The target is bacterial elongation factor P 1.

Target sequence: MLTTSDFKRGLVIKLDNSPCLILDVHFQSPSARGASTMVKTRYRNLLTGQVLDKTFRSGDKVEEADFERHKGQYLYADGDRGVFMDMETYEQFEMDAESFQVIQPYLLDGTEVVLGLFQERLVSVDPPQVVELTITDTPPVIKNATATAQTKEATLETGLTLQVPPYLEVGEKIKVDTRDCRFISRA

Starting minibinder sequence: DEELRREIRKLYDQFQRILEEYREHAERRARASGSSGDEAEREYERFRRRMDRMRREQLQKILEEAQ

Backbone model:
């Protein structure tokens, strides 16, 4: 049994029998004398994918979800669904098409991931925060950067598209932040 | 020792299951798309080689941890 004092980004709590990943928490001082501190919480229901807000009173008790994080690896795509192996048990898990579509552009064969398991059921897959991918298409080097900061579009080996500095060329491997699809550096 | 042998057997059994499920997947996809059986077999062989490599890497880790 947890309380609101345990709330932090990344904690998984159980609300209405669903595993809910805390995304953000803000403690708000009461505006009235005698009122409780409010705990404004943003979370994702891992079964539905919906992001919701809920305000708790400080000291409210919640159940901890039966949730485990296991190392995993990406095996292959089965149509629009992803198949992953749990590296702790070697069991296979299939990721639904809607969720898989979001992370698929960051995955190469054997990419290590973190599997989120709720009651032995796969409810999330997190790619690494940084991945290395090779540029397969981008315009030639752009020469007009002296007037303003400029970027250009690049397509990577997985089909992912993003804005990159104009000096990059086809064949270069780059580091990409998977949380916001952002160019970090050359690899 | 008996624990080590059990862990290795589990590793091999699970990778065999992965290969069997992938073969069924590749054959279903080939029938649905009208692809030749040769294409499905080549796809399976590429996957099998990748899984064999991964299994050997995991076996190496198991053996190193047992030292």
């Amino acid at each position: 049994m947890l309380t609101t004092s345990d709330f932090k980004r990344g904690l998984v709590i159980k609300l209405d029998n669903s595993p809910c990943l805390i995304l953000d928490v803000h403690f708000q001082s009461p505006s009235a004398r005698g009122a409780s501190t409010m705990v404004k919480t943003r979370y994702r229901n891992l079964l539905t994918g919906q992001v919701l807000d809920k305000t708790f009173r400080s000291g409210d008790k919640v159940e901890e979800a039966d949730f485990e994080r296991h190392k995993g690896q990406y095996l292959y795509a089965d149509g629009d669904r992803g198949v992953f192996m749990d590296m702790e048990t070697y069991e296979q898990f299939e990721m639904d098409a809607e969720s898989f579509q979001v992370i698929q552009p960051y995955l190469l064969d054997g990419t290590e991931v973190v599997l989120g398991l709720f009651q032995e059921r796969l409810v999330s897959v997190d790619p690494p925060q940084v991945v290395e991918l090779t540029i397969t298409d981008t315009p030639p080097v752009i020469k007009n950067a002296t007037a303003t900061a400029q970027t250009k579009e690049a397509t990577l080996e997985t089909g992912l598209t993003l804005q990159v500095p104009p000096y990059l060329e086809v064949g270069e491997k780059i580091k990409v932040d998977t949380r916001d699809c952002r160019f970090i550096s050359r690899a | 020792d008996e624990e080590l042998r059990r862990e290795i057997r589990k590793l091999y059994d699970q990778f065999q299951r992965i290969l069997e499920e992938y073969r069924e997947h590749a054959e279903r996809r080939a029938r649905a798309s009208g692809s030749s059986g040769d294409e499905a077999e080549r796809e399976y062989e590429r996957f099998r080689r990748r899984m064999d490599r991964m299994r050997r890497e995991q076996l190496q880790k198991i053996l190193e941890e047992a030292q």

Nothing here has been tested at the bench: the structures and all the changes in binding are a model's predictions.

We begin with I62M, in the binder's second helix, and the model finds this mutant less likely to bind than the parent sequence, our best design so far. The isoleucine only grazes the target's Y90, and methionine makes no lasting contact. So small a loss hardly explains the result. We keep I62.

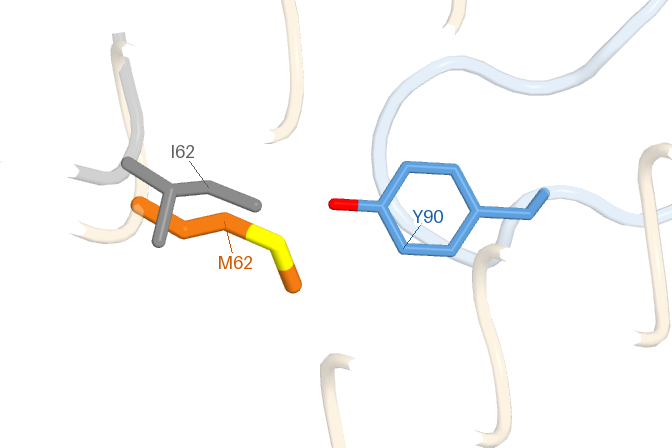
I62M near the target's Y90, with the old side chain in gray, the new one in orange and target residues in blue. Each close-up shows one of several predicted models, with close polar atoms joined by dashes; the text counts only contacts that most of the models share.

Next is H25W, in the first helix, which by the model is far less likely to bind. The histidine rests against the target's Y76 and D78 and hydrogen bonds to D78. With tryptophan, the model cannot place the binder reliably, so we have no new contacts to read. The double ring may simply be too large here. H25 stays.

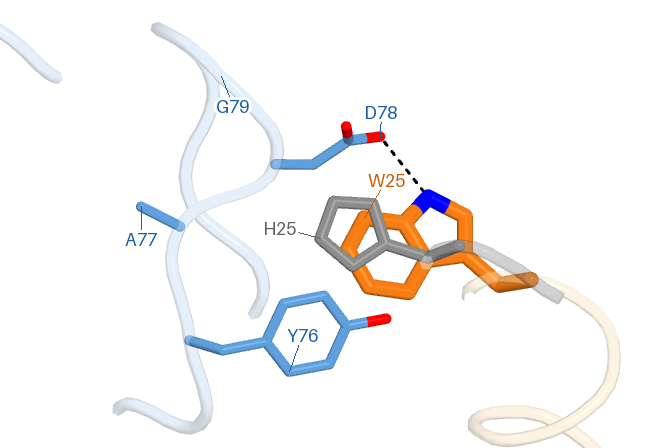
H25W with target residues Y76, A77, D78 and G79.

With F47W, in the second helix, the predicted chance of binding drops sharply. In the parent sequence, F47 lies against the target's Y76, one aromatic residue meeting another. The mutant again has no trustworthy bound structure. Tryptophan is aromatic too, so its size or shape is the likelier problem, and we keep phenylalanine.

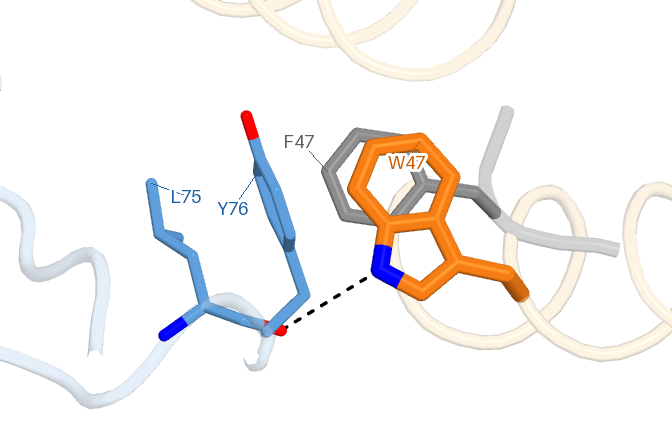
F47W beside the target's L75 and Y76.

R50H, one turn along, gives a mutant that the model considers much less likely to bind. Arginine reaches out to hydrogen bond with the backbone of the target's L75, and it lies against D109, forming a salt bridge. Histidine, shorter and mostly uncharged, gives all that up and just brushes the target's Q73 and G110. We can't tell from this mutant whether the harm comes from losing arginine or from introducing the ring. R50 remains.

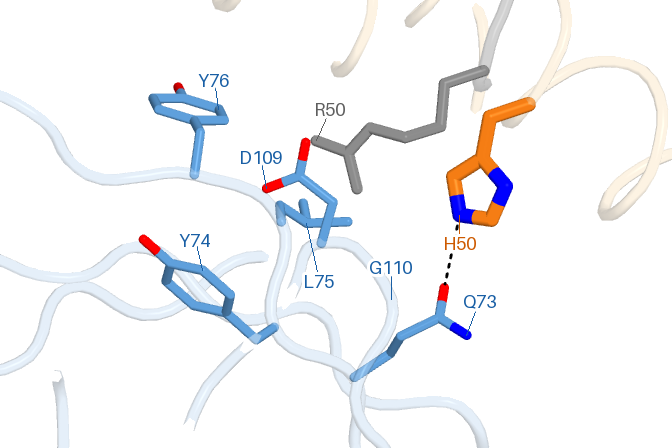
R50H with the target's Q73, Y74, L75, Y76, D109 and G110.

Now take its neighbor. M51L makes the binder more likely to bind, by the model. Methionine sits against the target's L75, while leucine touches it only lightly, so the contacts don't account for the gain. Perhaps leucine, which suits helices and is less flexible, fits better within the binder itself. This mutant becomes the parent sequence.

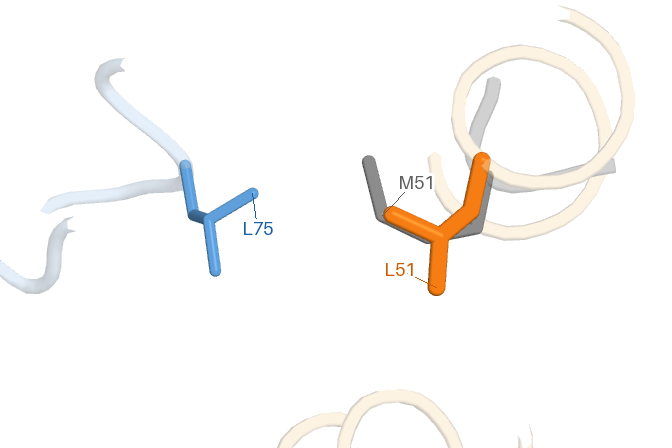
M51L next to the target's L75.

Farther down the second helix we make Q58H, and the modelled likelihood of binding rises. Glutamine contacts only the target's M87. Histidine keeps that contact, extends to M85 and Y90, and hydrogen bonds to the target's Q73. Meanwhile the binder's K10 picks up Y90 and a hydrogen bond to the backbone of the target's E88. A flat ring with polar nitrogens seems well suited to a patch where methionines and a tyrosine adjoin an amide. We carry H58 forward.

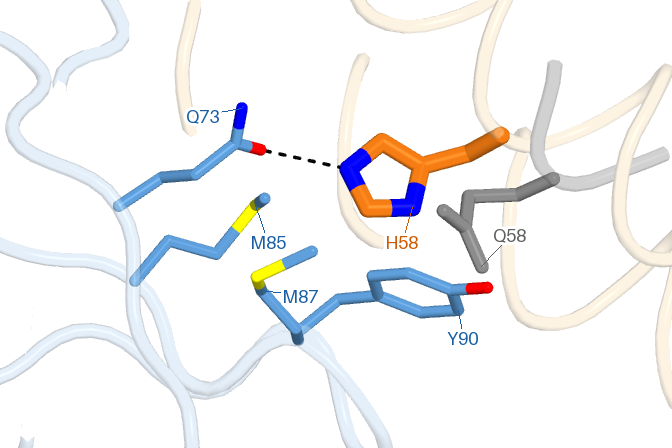
Q58H among the target's Q73, M85, M87 and Y90.

Back in the first helix, the L11V mutant is far less likely to bind, according to the model. Both leucine and valine contact the target's Y90, but the binder's K10 now loses its hold on E88 and Y90. Valine is shorter, and it branches close to the backbone, which helices tend to dislike. It may therefore unsettle this stretch even while touching the same partner. We stay with leucine.

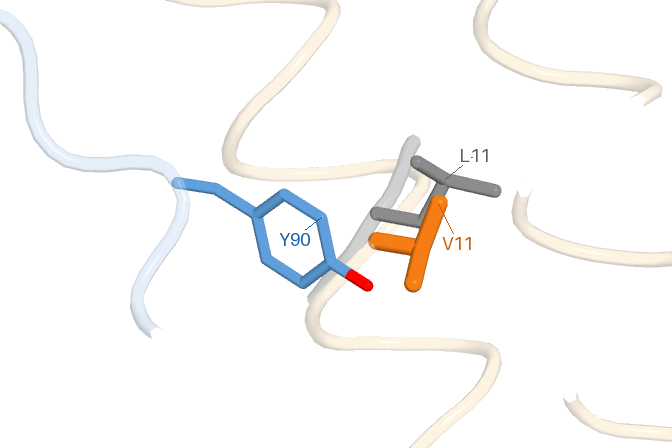
L11V beside the target's Y90.

E7R, D13E and E21S come together, all in the first helix, and the model rates the mutant more likely to bind. Position 7 gives up a faint contact with the target's E88 and Y90, and position 13 has no regular partner before or after. Serine at 21 preserves the hydrogen bond that glutamate made to the target's Q92. The binder's K10 shifts from E88 and Y90 to T89.

The binder also becomes less negative, which might help against a surface with several acidic residues, but we cannot credit any single mutation. All three enter the parent sequence.

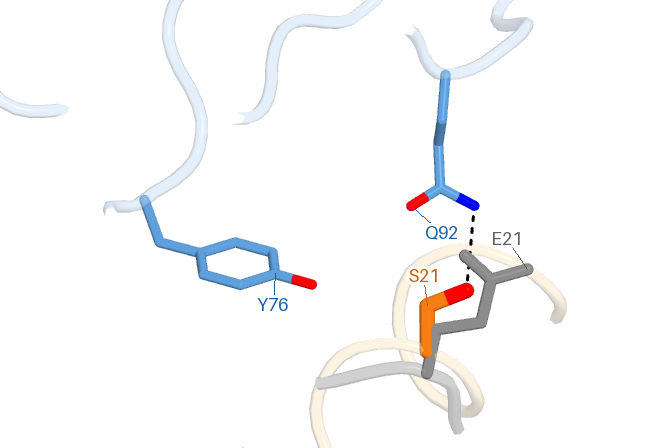
E21S with the target's Y76 and Q92.

Combining L11V, Q14N and E24Q leaves the binder much less likely to bind in the prediction. This time valine loses the target's Y90 altogether. Asparagine at 14 keeps glutamine's contact with Y90 and adds a hydrogen bond to the backbone of T89, while position 24 stays out of the interface.

Elsewhere, the first helix loosens: its K10, F15 and I18 lose the target's T89, M85 and L75, respectively. In the second helix, F47 gains L75 and M54 gains M85. We suspect L11V, since it was damaging alone, though this mutant doesn't isolate it. None of the three is kept.

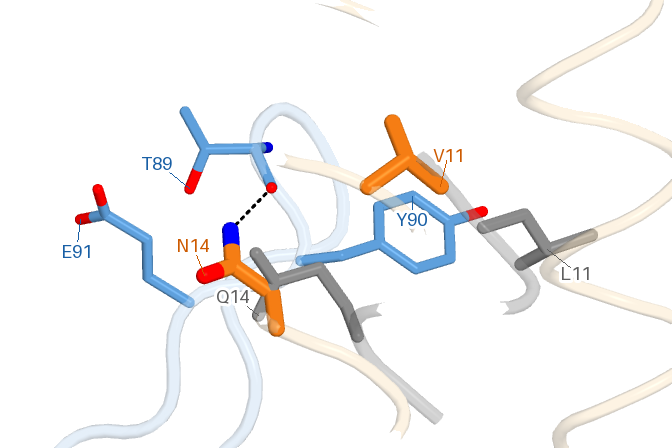
Q14N and L11V with the target's T89, Y90 and E91.

A32D, late in the first helix, leaves the modelled chance of binding about where it was. Neither alanine nor aspartate engages the target, so the added charge presumably has little to act on. The parent sequence keeps A32.

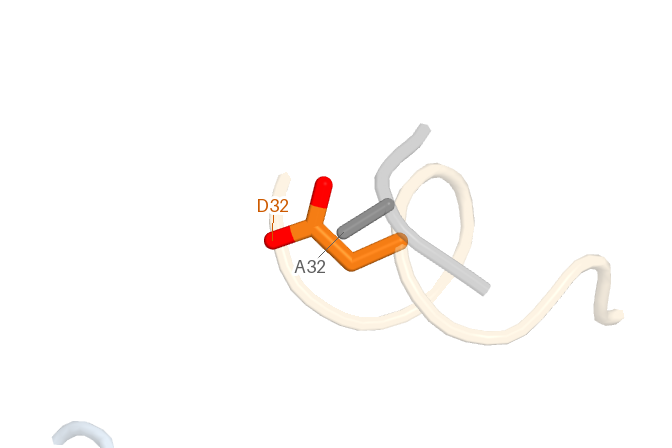
A32D, with no target residue close enough to be drawn.

We return to the second helix for R50A, and the model finds this mutant about as likely to bind as the parent sequence. Yet alanine loses everything arginine had, including the hydrogen bond to the target's L75 backbone and the salt bridge with D109. Those interactions look dispensable here, perhaps because exposed polar groups do nearly as well with water. The earlier result with histidine may then reflect an awkward ring, although the parent sequence has changed since. With no gain, we keep R50.

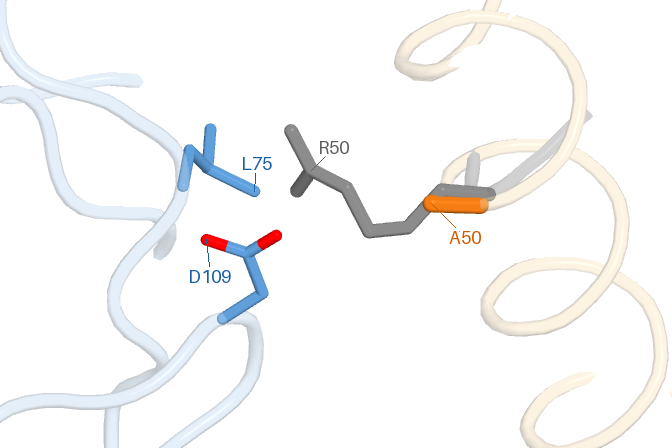
R50A with the target's L75 and D109.

For Q14N, H25M and R55K together, the predicted likelihood of binding is essentially unchanged. Asparagine again touches the target's Y90 and hydrogen bonds to the backbone of T89. Methionine at 25 still lies against the target's Y76 and D78, but lacks histidine's hydrogen bond. Position 55, in the second helix, has no stable partner either way.

The mutations could offset one another. Still, position 25 seems to accept a slender side chain more readily than tryptophan, and seeing Q14N tolerated adds to our suspicion of L11V. The parent sequence stands.

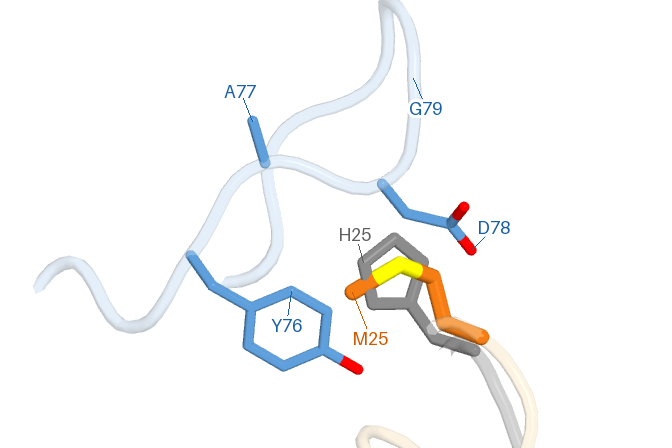
H25M with the target's Y76, A77, D78 and G79.

Q14M on its own makes the binder neither more nor less likely to bind, as far as the model can tell. Methionine retains the contact with the target's Y90 and also reaches E91. Glutamine's amide apparently isn't required, and the additional contact brings no evident benefit. Q14 stays.

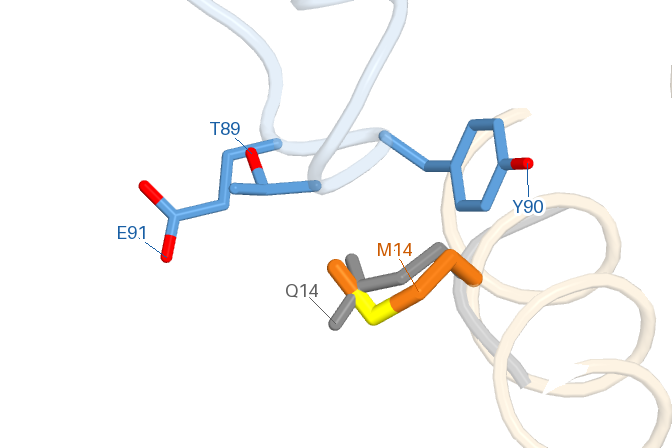
Q14M beside the target's T89, Y90 and E91.

Now we combine Q14S, R17K and F47Y, and binding becomes less likely, by the model. Serine still contacts the target's Y90, and lysine, like the arginine before it, only skims Q92. Tyrosine at 47 keeps the target's Y76 and adds L75, with a hydrogen bond to its backbone. The contacts offer no clear reason for the decline, and we cannot assign it to one mutation. We leave all three behind.

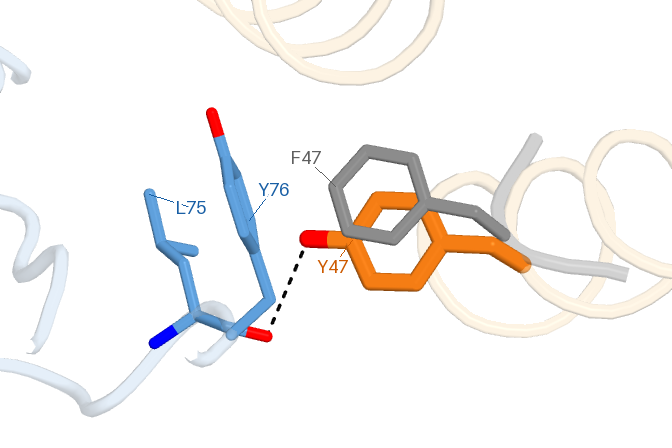
F47Y with the target's L75 and Y76.

Q14F produces a mutant that is predicted to be far less likely to bind. Where glutamine touches the target's Y90, phenylalanine spreads across L75, M85, Y90, E91 and Q92. But watch the binder's other residues: K10 loses T89, F15 loses Y90 and I18 loses M85. The ring appears to intrude on a surface its neighbors already cover, which would explain why the slimmer methionine is tolerated. We keep glutamine.

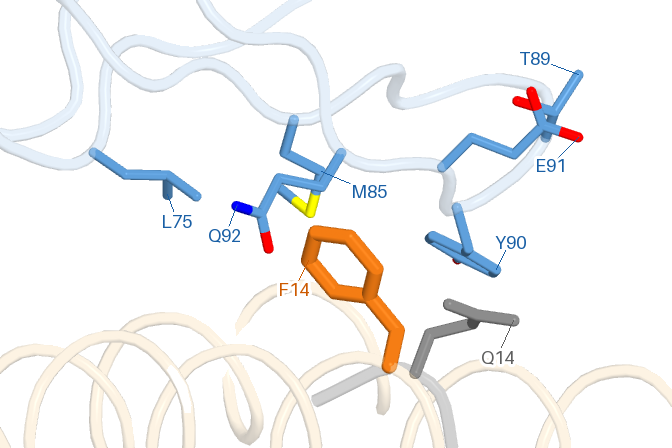
Q14F among the target's L75, M85, T89, Y90, E91 and Q92.

With M54Q, in the second helix, the model sees a much lower chance of binding. In the parent sequence, methionine nestles against the target's Q73 and L75. Glutamine hydrogen bonds to Q73 but loses L75. The binder's H58 gives up its own hydrogen bond to Q73 and its contact with M85, and R50 loses the salt bridge with D109, while Q14 gains a contact with E91. The new amide may compete with H58 for Q73 while removing useful nonpolar surface. M54 stays.

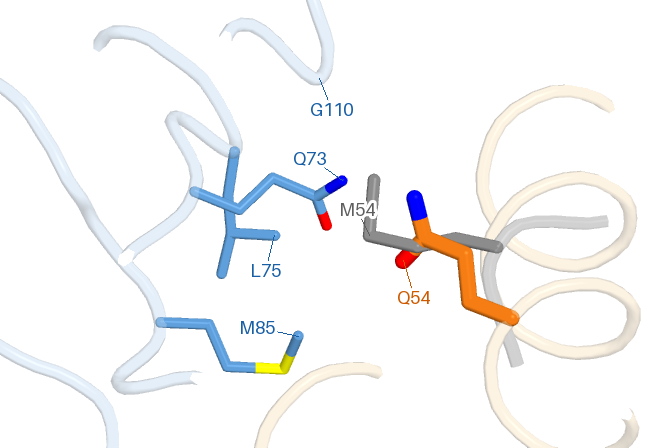
M54Q with the target's Q73, L75, M85 and G110.

That leaves as our best design the one carrying E7R, D13E, E21S, M51L and Q58H. By the model, it is far more likely to bind than the starting design, and its interface is predicted with confidence.

Final sequence: DEELRRRIRKLYEQFQRILESYREHAERRARASGSSGDEAEREYERFRRRLDRMRREHLQKILEEAQ

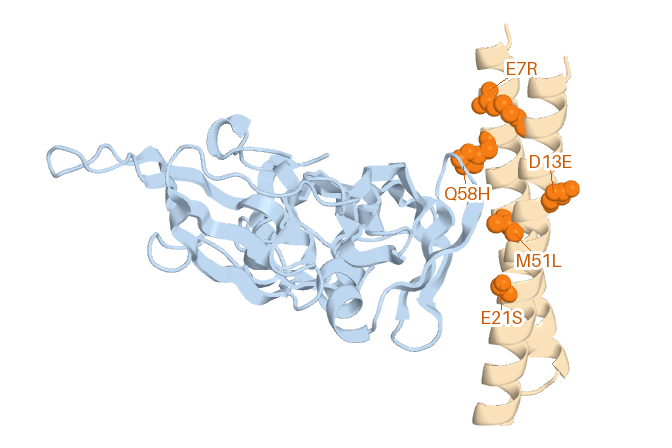
The final complex, with the target in pale blue, the binder in pale orange and side chains that differ from the start as orange spheres.

So what does this target want? The predictions favor two helices that cover its strand residues L75, Y76, M85 and Y90 with closely fitted, largely nonpolar side chains. On the binder, that means leucine at 11 against Y90, phenylalanine at 47 against Y76 and methionine at 54 against Q73 and L75. Histidine at 58 joins the methionine patch to a hydrogen bond with Q73, and leucine is preferred to methionine at 51. The binder's F15, I18 and Y22 also cover this surface, though we never varied them.

Around that center, the modelled binder uses polar residues: S21 hydrogen bonds to the target's Q92, H25 hydrogen bonds to D78, and R28 forms a salt bridge with D78. There is some freedom here. Position 14 accepts glutamine or methionine, and position 50 can give up its salt bridge for alanine.

The predictions argue against tryptophan at 25 or 47, phenylalanine at 14, histidine at 50, valine at 11, glutamine at 54 and, less strongly, methionine at 62. Above all, they favor side chains that fit alongside their neighbors, since a new contact can come at the expense of those already in place.